# Fitting a helical minibinder to a capsid cement protein

How can a helix grip a surface that mixes greasy side chains, exposed backbone and scattered charges? This site on the capsid cement protein of Pseudoglutamicibacter cumminsii offers strands rich in valine, bordered by loops whose polar groups need partners when water is displaced.

Target sequence: MAMNQLYPEARHIAVAAPNAIESGDPVIIGGLAGVAQTTAGKGETVTIWLDGSYELPVSGTPKTGDVVSLKGKTLAVGTGTAFGVVITADQAAGTAEIVPLGAHNPAAVASS

Starting minibinder, 82 residues: GGLPSPEERERAYQKAESYLQRIEEAENDEELIRLVREMLQEVANNPAFRQAFRSNRELYERFLRVARRYAAIVAEEEAAAQ

All structures and binding changes here are computed predictions, not laboratory measurements. Each round mutates the template, the best design so far. Mutations always belong to the binder, and target residues are identified as such.

## Round 1

Q: What does A71W do in helix 4?

A: It brings a large predicted loss. A71 rests against target V67 and L101, whereas tryptophan keeps V67 and trades L101 for A82. The ring probably needs more room than this spot offers.

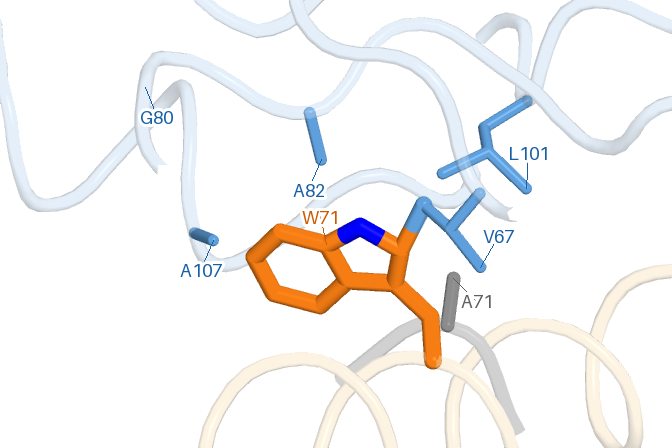
A71W near target V67, A82 and L101, with the old side chain gray, the new one orange and target residues blue. These views use one predicted model apiece and draw its polar contacts as dashes; the text counts only contacts that most of the models share.

## Round 2

Q: How does E61R+L64I, both in helix 4, fare?

A: The predicted effect is positive, and this becomes the template. Isoleucine packs against target G52 and V99, where leucine only grazed D51 and V99. Position 61 gives up its salt bridge to target R11. The binder shifts, with its R54 replacing R50 as the partner of target E97. Better packing may explain the gain, but neither mutation is tested alone.

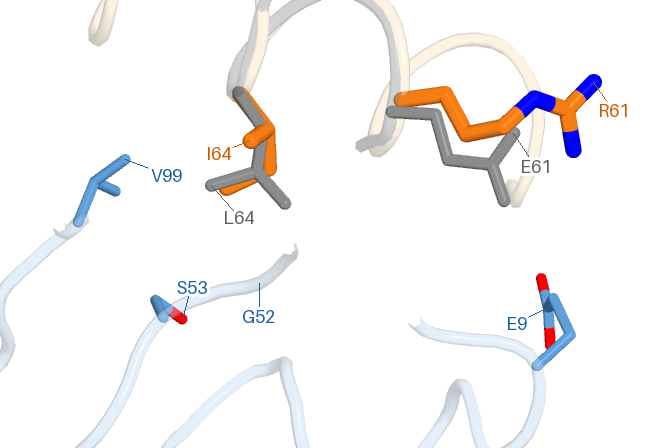
E61R+L64I near target E9, G52 and V99, with the old binder laid onto the new pose.

## Round 3

Q: What follows from D29S+A71S?

A: The design is predicted to bind far more weakly. Position 29, in helix 2, has no lasting target contact either way. S71 keeps target V85 and adds L101, so a hydroxyl crowded among nonpolar groups is a plausible cause, though D29S may contribute.

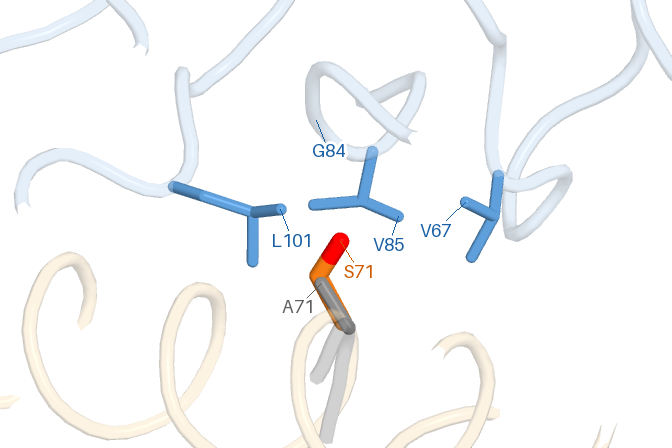
A71S beside target V67, V85 and L101.

## Round 4

Q: How does A71G affect the complex?

A: It is predicted to stabilize the complex and is carried forward. Alanine packed against target V85, while glycine only brushes V67, V85 and L101. Binder R68 gains packing with target D51. Glycine usually costs helix stability, but removing the methyl may let this helix settle more comfortably.

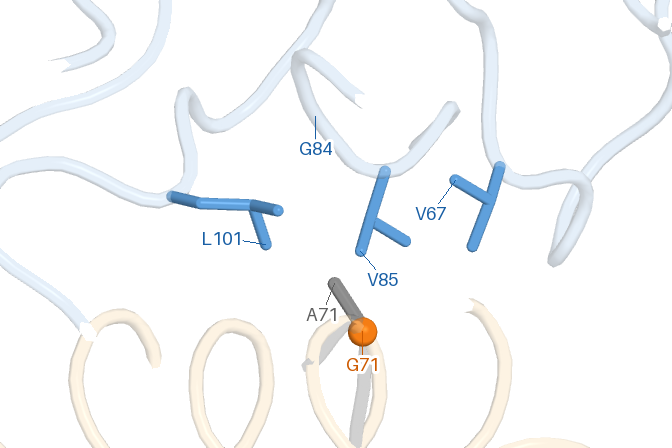
A71G facing target V67, V85 and L101.

## Round 5

Q: What happens with R61N+G71F?

A: The predicted effect is strongly negative. Neither residue at 61 holds a target contact. Phenylalanine spreads across target V67, A82, F83, G84, V85 and L101, but binder A67 loses target V99. Despite its new contacts, the ring may prop the helix away.

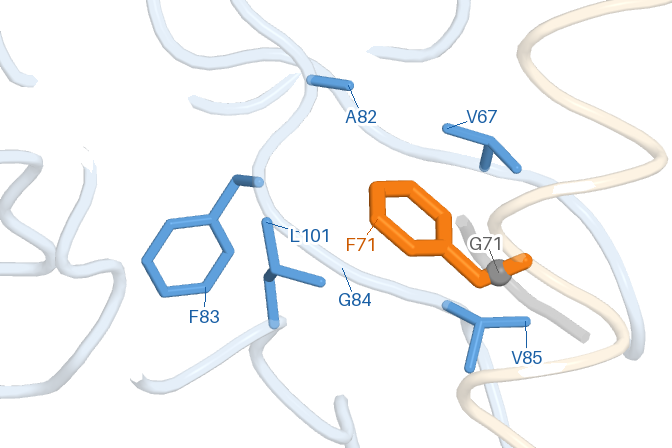
G71F among target V67, A82, F83, V85 and L101.

## Round 6

Q: What does A44Y do in helix 2?

A: Predicted binding is about the same, so the template stays. Alanine skims target T64, I87 and T88, and tyrosine merely skims T64 and T88. The ring apparently finds nothing to grip.

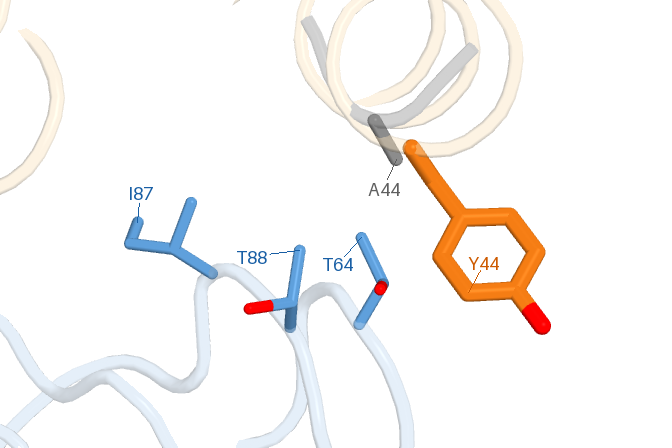
A44Y near target T64, I87 and T88.

## Round 7

Q: How does R68H+G71M fare in helix 4?

A: A large loss is predicted. R68 formed a salt bridge with target D51 and hydrogen bonds to the backbone of L50 and P100; histidine bonds instead to target L101 and H104. Methionine lies against target G84, V85 and L101, and the binder shifts. Bulk at 71 is again a suspect, although the effects are not separated.

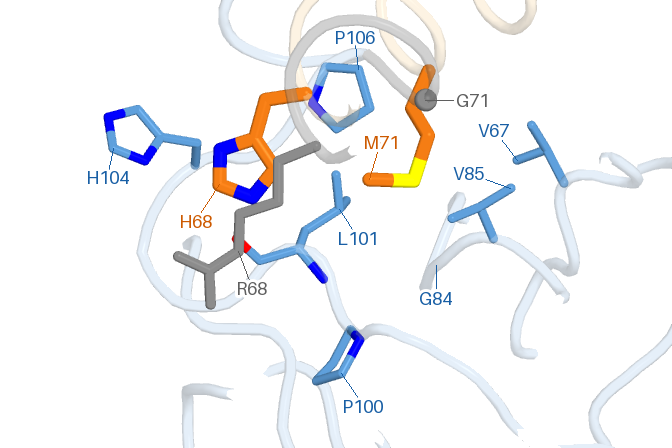
R68H+G71M with target G84, V85, L101 and H104.

## Round 8

Q: What is the effect of R61K?

A: The predicted effect is neutral. Lysine forms a salt bridge with target E9, where arginine had no stable partner. The attraction may only repay the cost of shedding water.

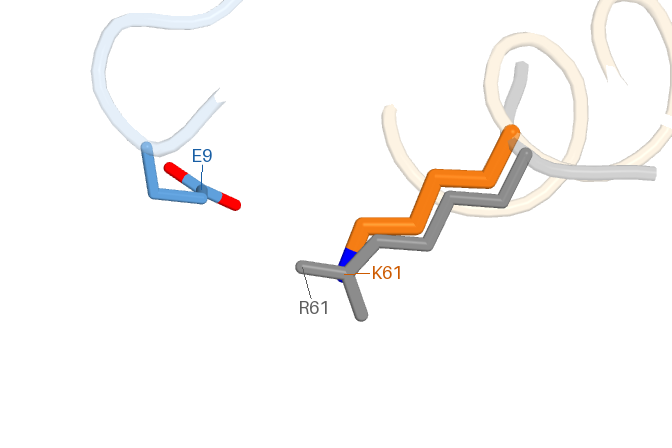
R61K beside target E9.

## Round 9

Q: What does Y60V+Y70H do in helix 4?

A: It is predicted to destabilize the complex severely. Y60 lay against target Y7 and G52, and Y70 against target G65 and V85, each also hydrogen bonding to backbone. The variant cannot be placed reliably, so its contacts are unknown. At least one tyrosine appears important.

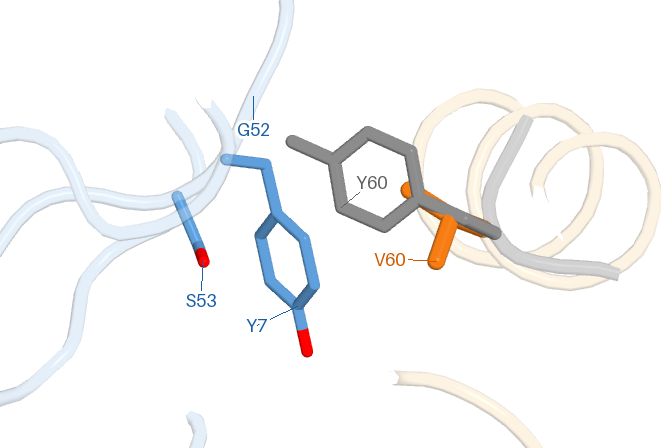
Y60V laid onto the template's pose, near target Y7, G52 and S53.

## Round 10

Q: How does A72G, in helix 4, compare?

A: Little changes in predicted binding. Alanine's packing against target H104 gives way to a faint touch on L101. That methyl seems dispensable, and glycine's benefit at 71 does not extend next door.

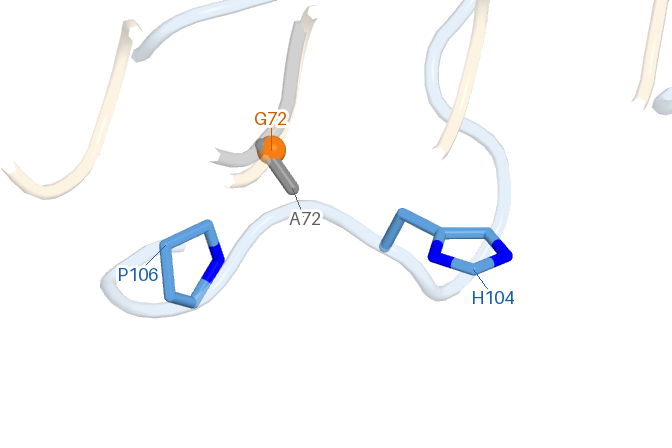
A72G near target H104 and P106.

## Round 11

Q: What comes of F53L+R68V?

A: Predicted binding holds level. Position 53, in helix 3, loses only a glancing contact with target Y7. Valine drops arginine's salt bridge and hydrogen bonds but packs against target L101 and H104. New packing, including binder A75 against target P106, may compensate.

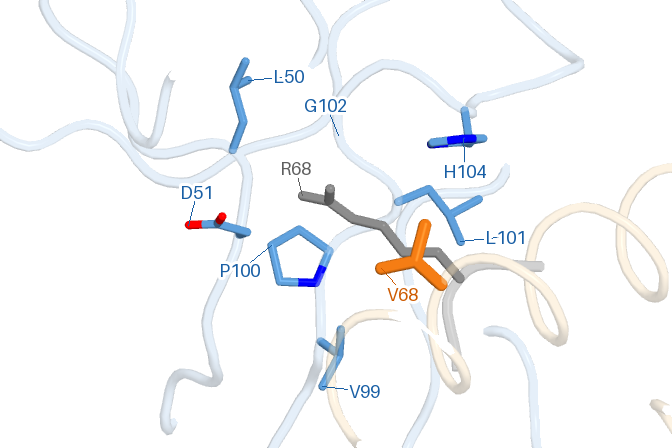
R68V among target D51, L101 and H104.

## Round 12

Q: What does Y60F do?

A: There is no clear predicted gain or loss. Phenylalanine stays against target G52 but loses target Y7 and the hydrogen bond to the S53 backbone. The tyrosine hydroxyl therefore looks optional.

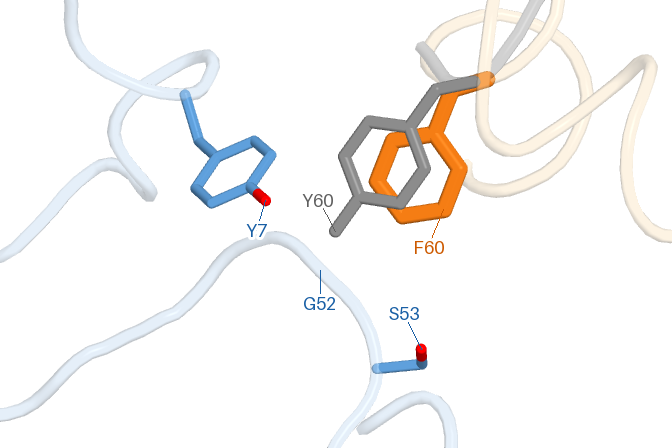
Y60F beside target Y7, G52 and S53.

## Round 13

Q: How does Y60Q+F63E fare in helix 4?

A: The design is predicted to bind much more weakly, and no dependable arrangement emerges. Polar side chains replace the rings that covered target Y7, G52 and I87. Losing nonpolar cover, or putting a charge beside I87, could be responsible.

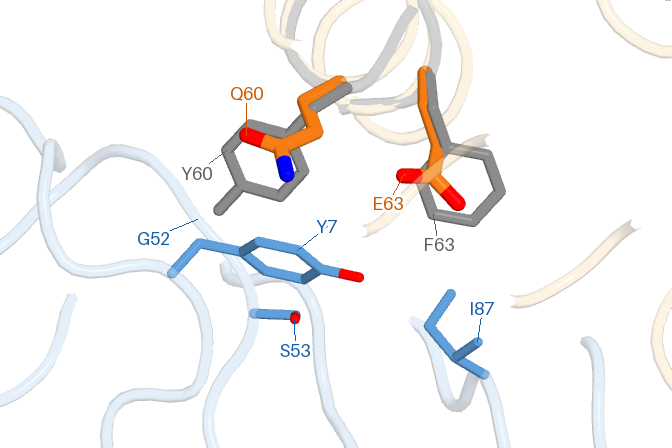
Y60Q+F63E laid onto the template's pose, near target Y7, G52 and I87.

## Round 14

Q: What is the effect of F53M?

A: The prediction is essentially unchanged. Like leucine earlier, methionine loses the light touch on target Y7, suggesting that position 53 contributes little to the interface.

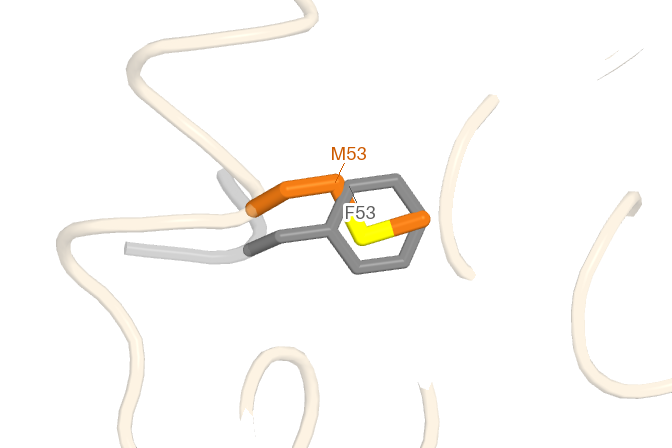
F53M, with no target residue close enough to draw.

## Round 15

Q: What happens with Y60F+R69H?

A: The predicted effect is neutral, and neither mutation is kept. F60 here packs against both target Y7 and G52, while position 69, in helix 4, engages nothing steadily before or after. Again, the ring at 60 seems sufficient without its hydroxyl.

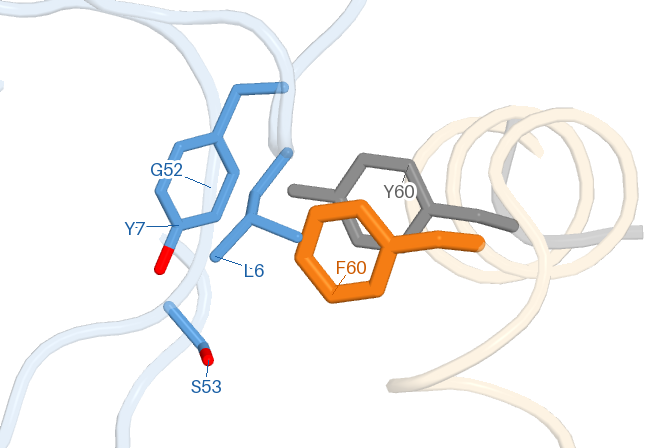
Y60F near target L6, Y7, G52 and S53.

## Round 16

Q: How does Y60W+R68Q compare?

A: It is predicted to bind more tightly and becomes the template. Tryptophan packs against target S53 in place of Y7 and G52. Glutamine keeps arginine's hydrogen bonds to the target backbone at L50 and P100, and replaces the salt bridge with hydrogen bonds to target D51 and H104. An amide both donates and accepts, which may suit this polar patch, but either mutation could supply the gain.

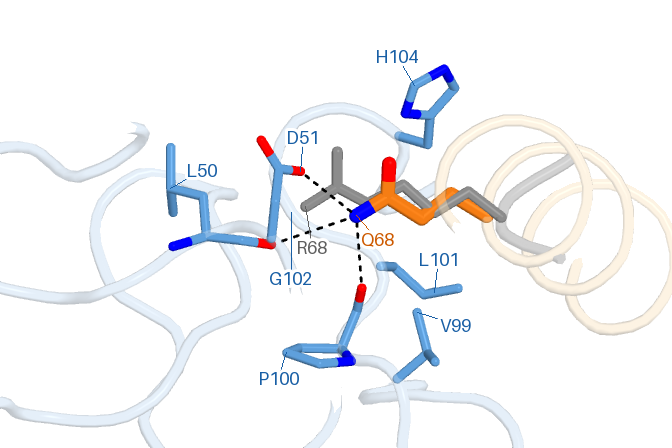
R68Q among target L50, D51, P100 and H104.

## Round 17

Q: What does Q68N do?

A: It gives a predicted loss. Asparagine still packs against target L101 and H104 but makes none of glutamine's hydrogen bonds. One methylene shorter, its amide probably cannot reach those partners.

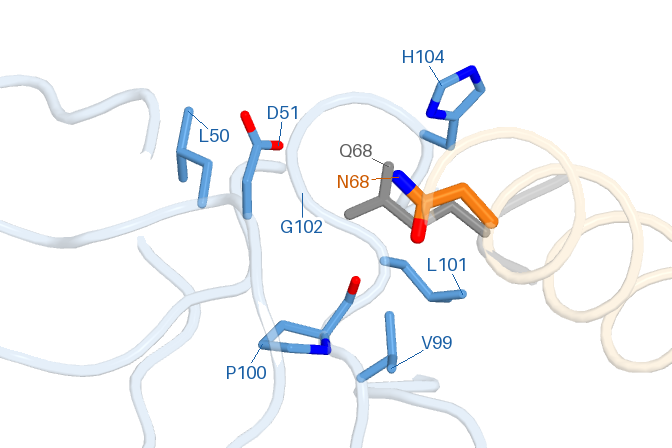
Q68N among target L50, D51, L101 and H104.

## Round 18

Q: What follows from F63V?

A: The predicted effect is negative. Phenylalanine covered target I87, whereas valine finds no lasting contact, and binder W60 and A75 lose their packing too. Being nonpolar is apparently not enough without reach.

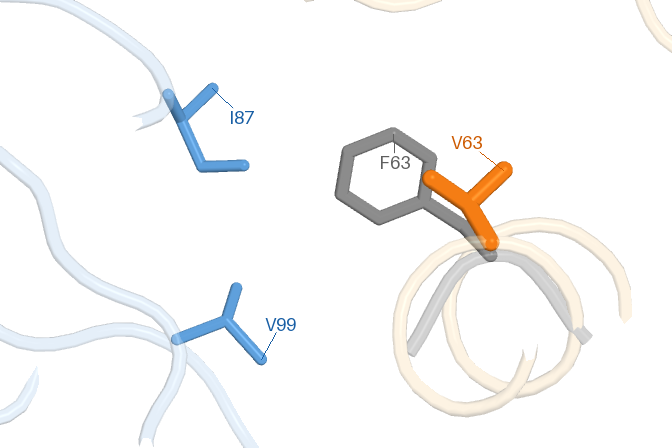
F63V near target I87 and V99.

## What this target wants

The best design comes from round 16 and carries Y60W+E61R+L64I+R68Q+A71G. It is predicted to bind far more tightly than the start, with a confidently modelled interface.

Final sequence: GGLPSPEERERAYQKAESYLQRIEEAENDEELIRLVREMLQEVANNPAFRQAFRSNRELWRRFIRVAQRYGAIVAEEEAAAQ

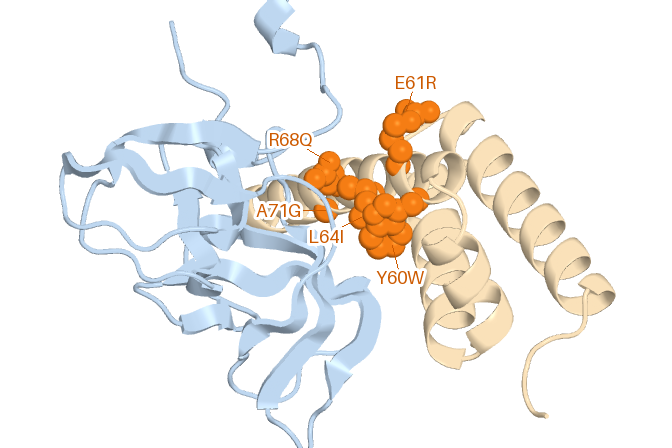
The final complex, with the target pale blue, the binder pale orange and side chains that differ from the start as orange spheres.

Helix 4 carries most of the interface. The predictions favor glycine at 71, an aromatic ring at 60, and a large nonpolar side chain at 63 to cover target I87. At 68 they favor glutamine over asparagine, probably for its reach to polar partners, although valine's tolerance suggests those bonds are not essential.

The favored design also sets I64 against target G52 and V99, Y70 against target G65 and V85, and V74 against target V67. Binder A72, A75 and E76 meet target P106, and binder R54 pairs with target E97. These contacts are modelled, but their individual importance is not established.

The predictions argue against adding bulk at 71, shrinking 63, or replacing the ring at 60 together with F63 or Y70. Extra contacts alone do not ensure a predicted gain: this site appears to want a helix that lies close, with large side chains only where there is room.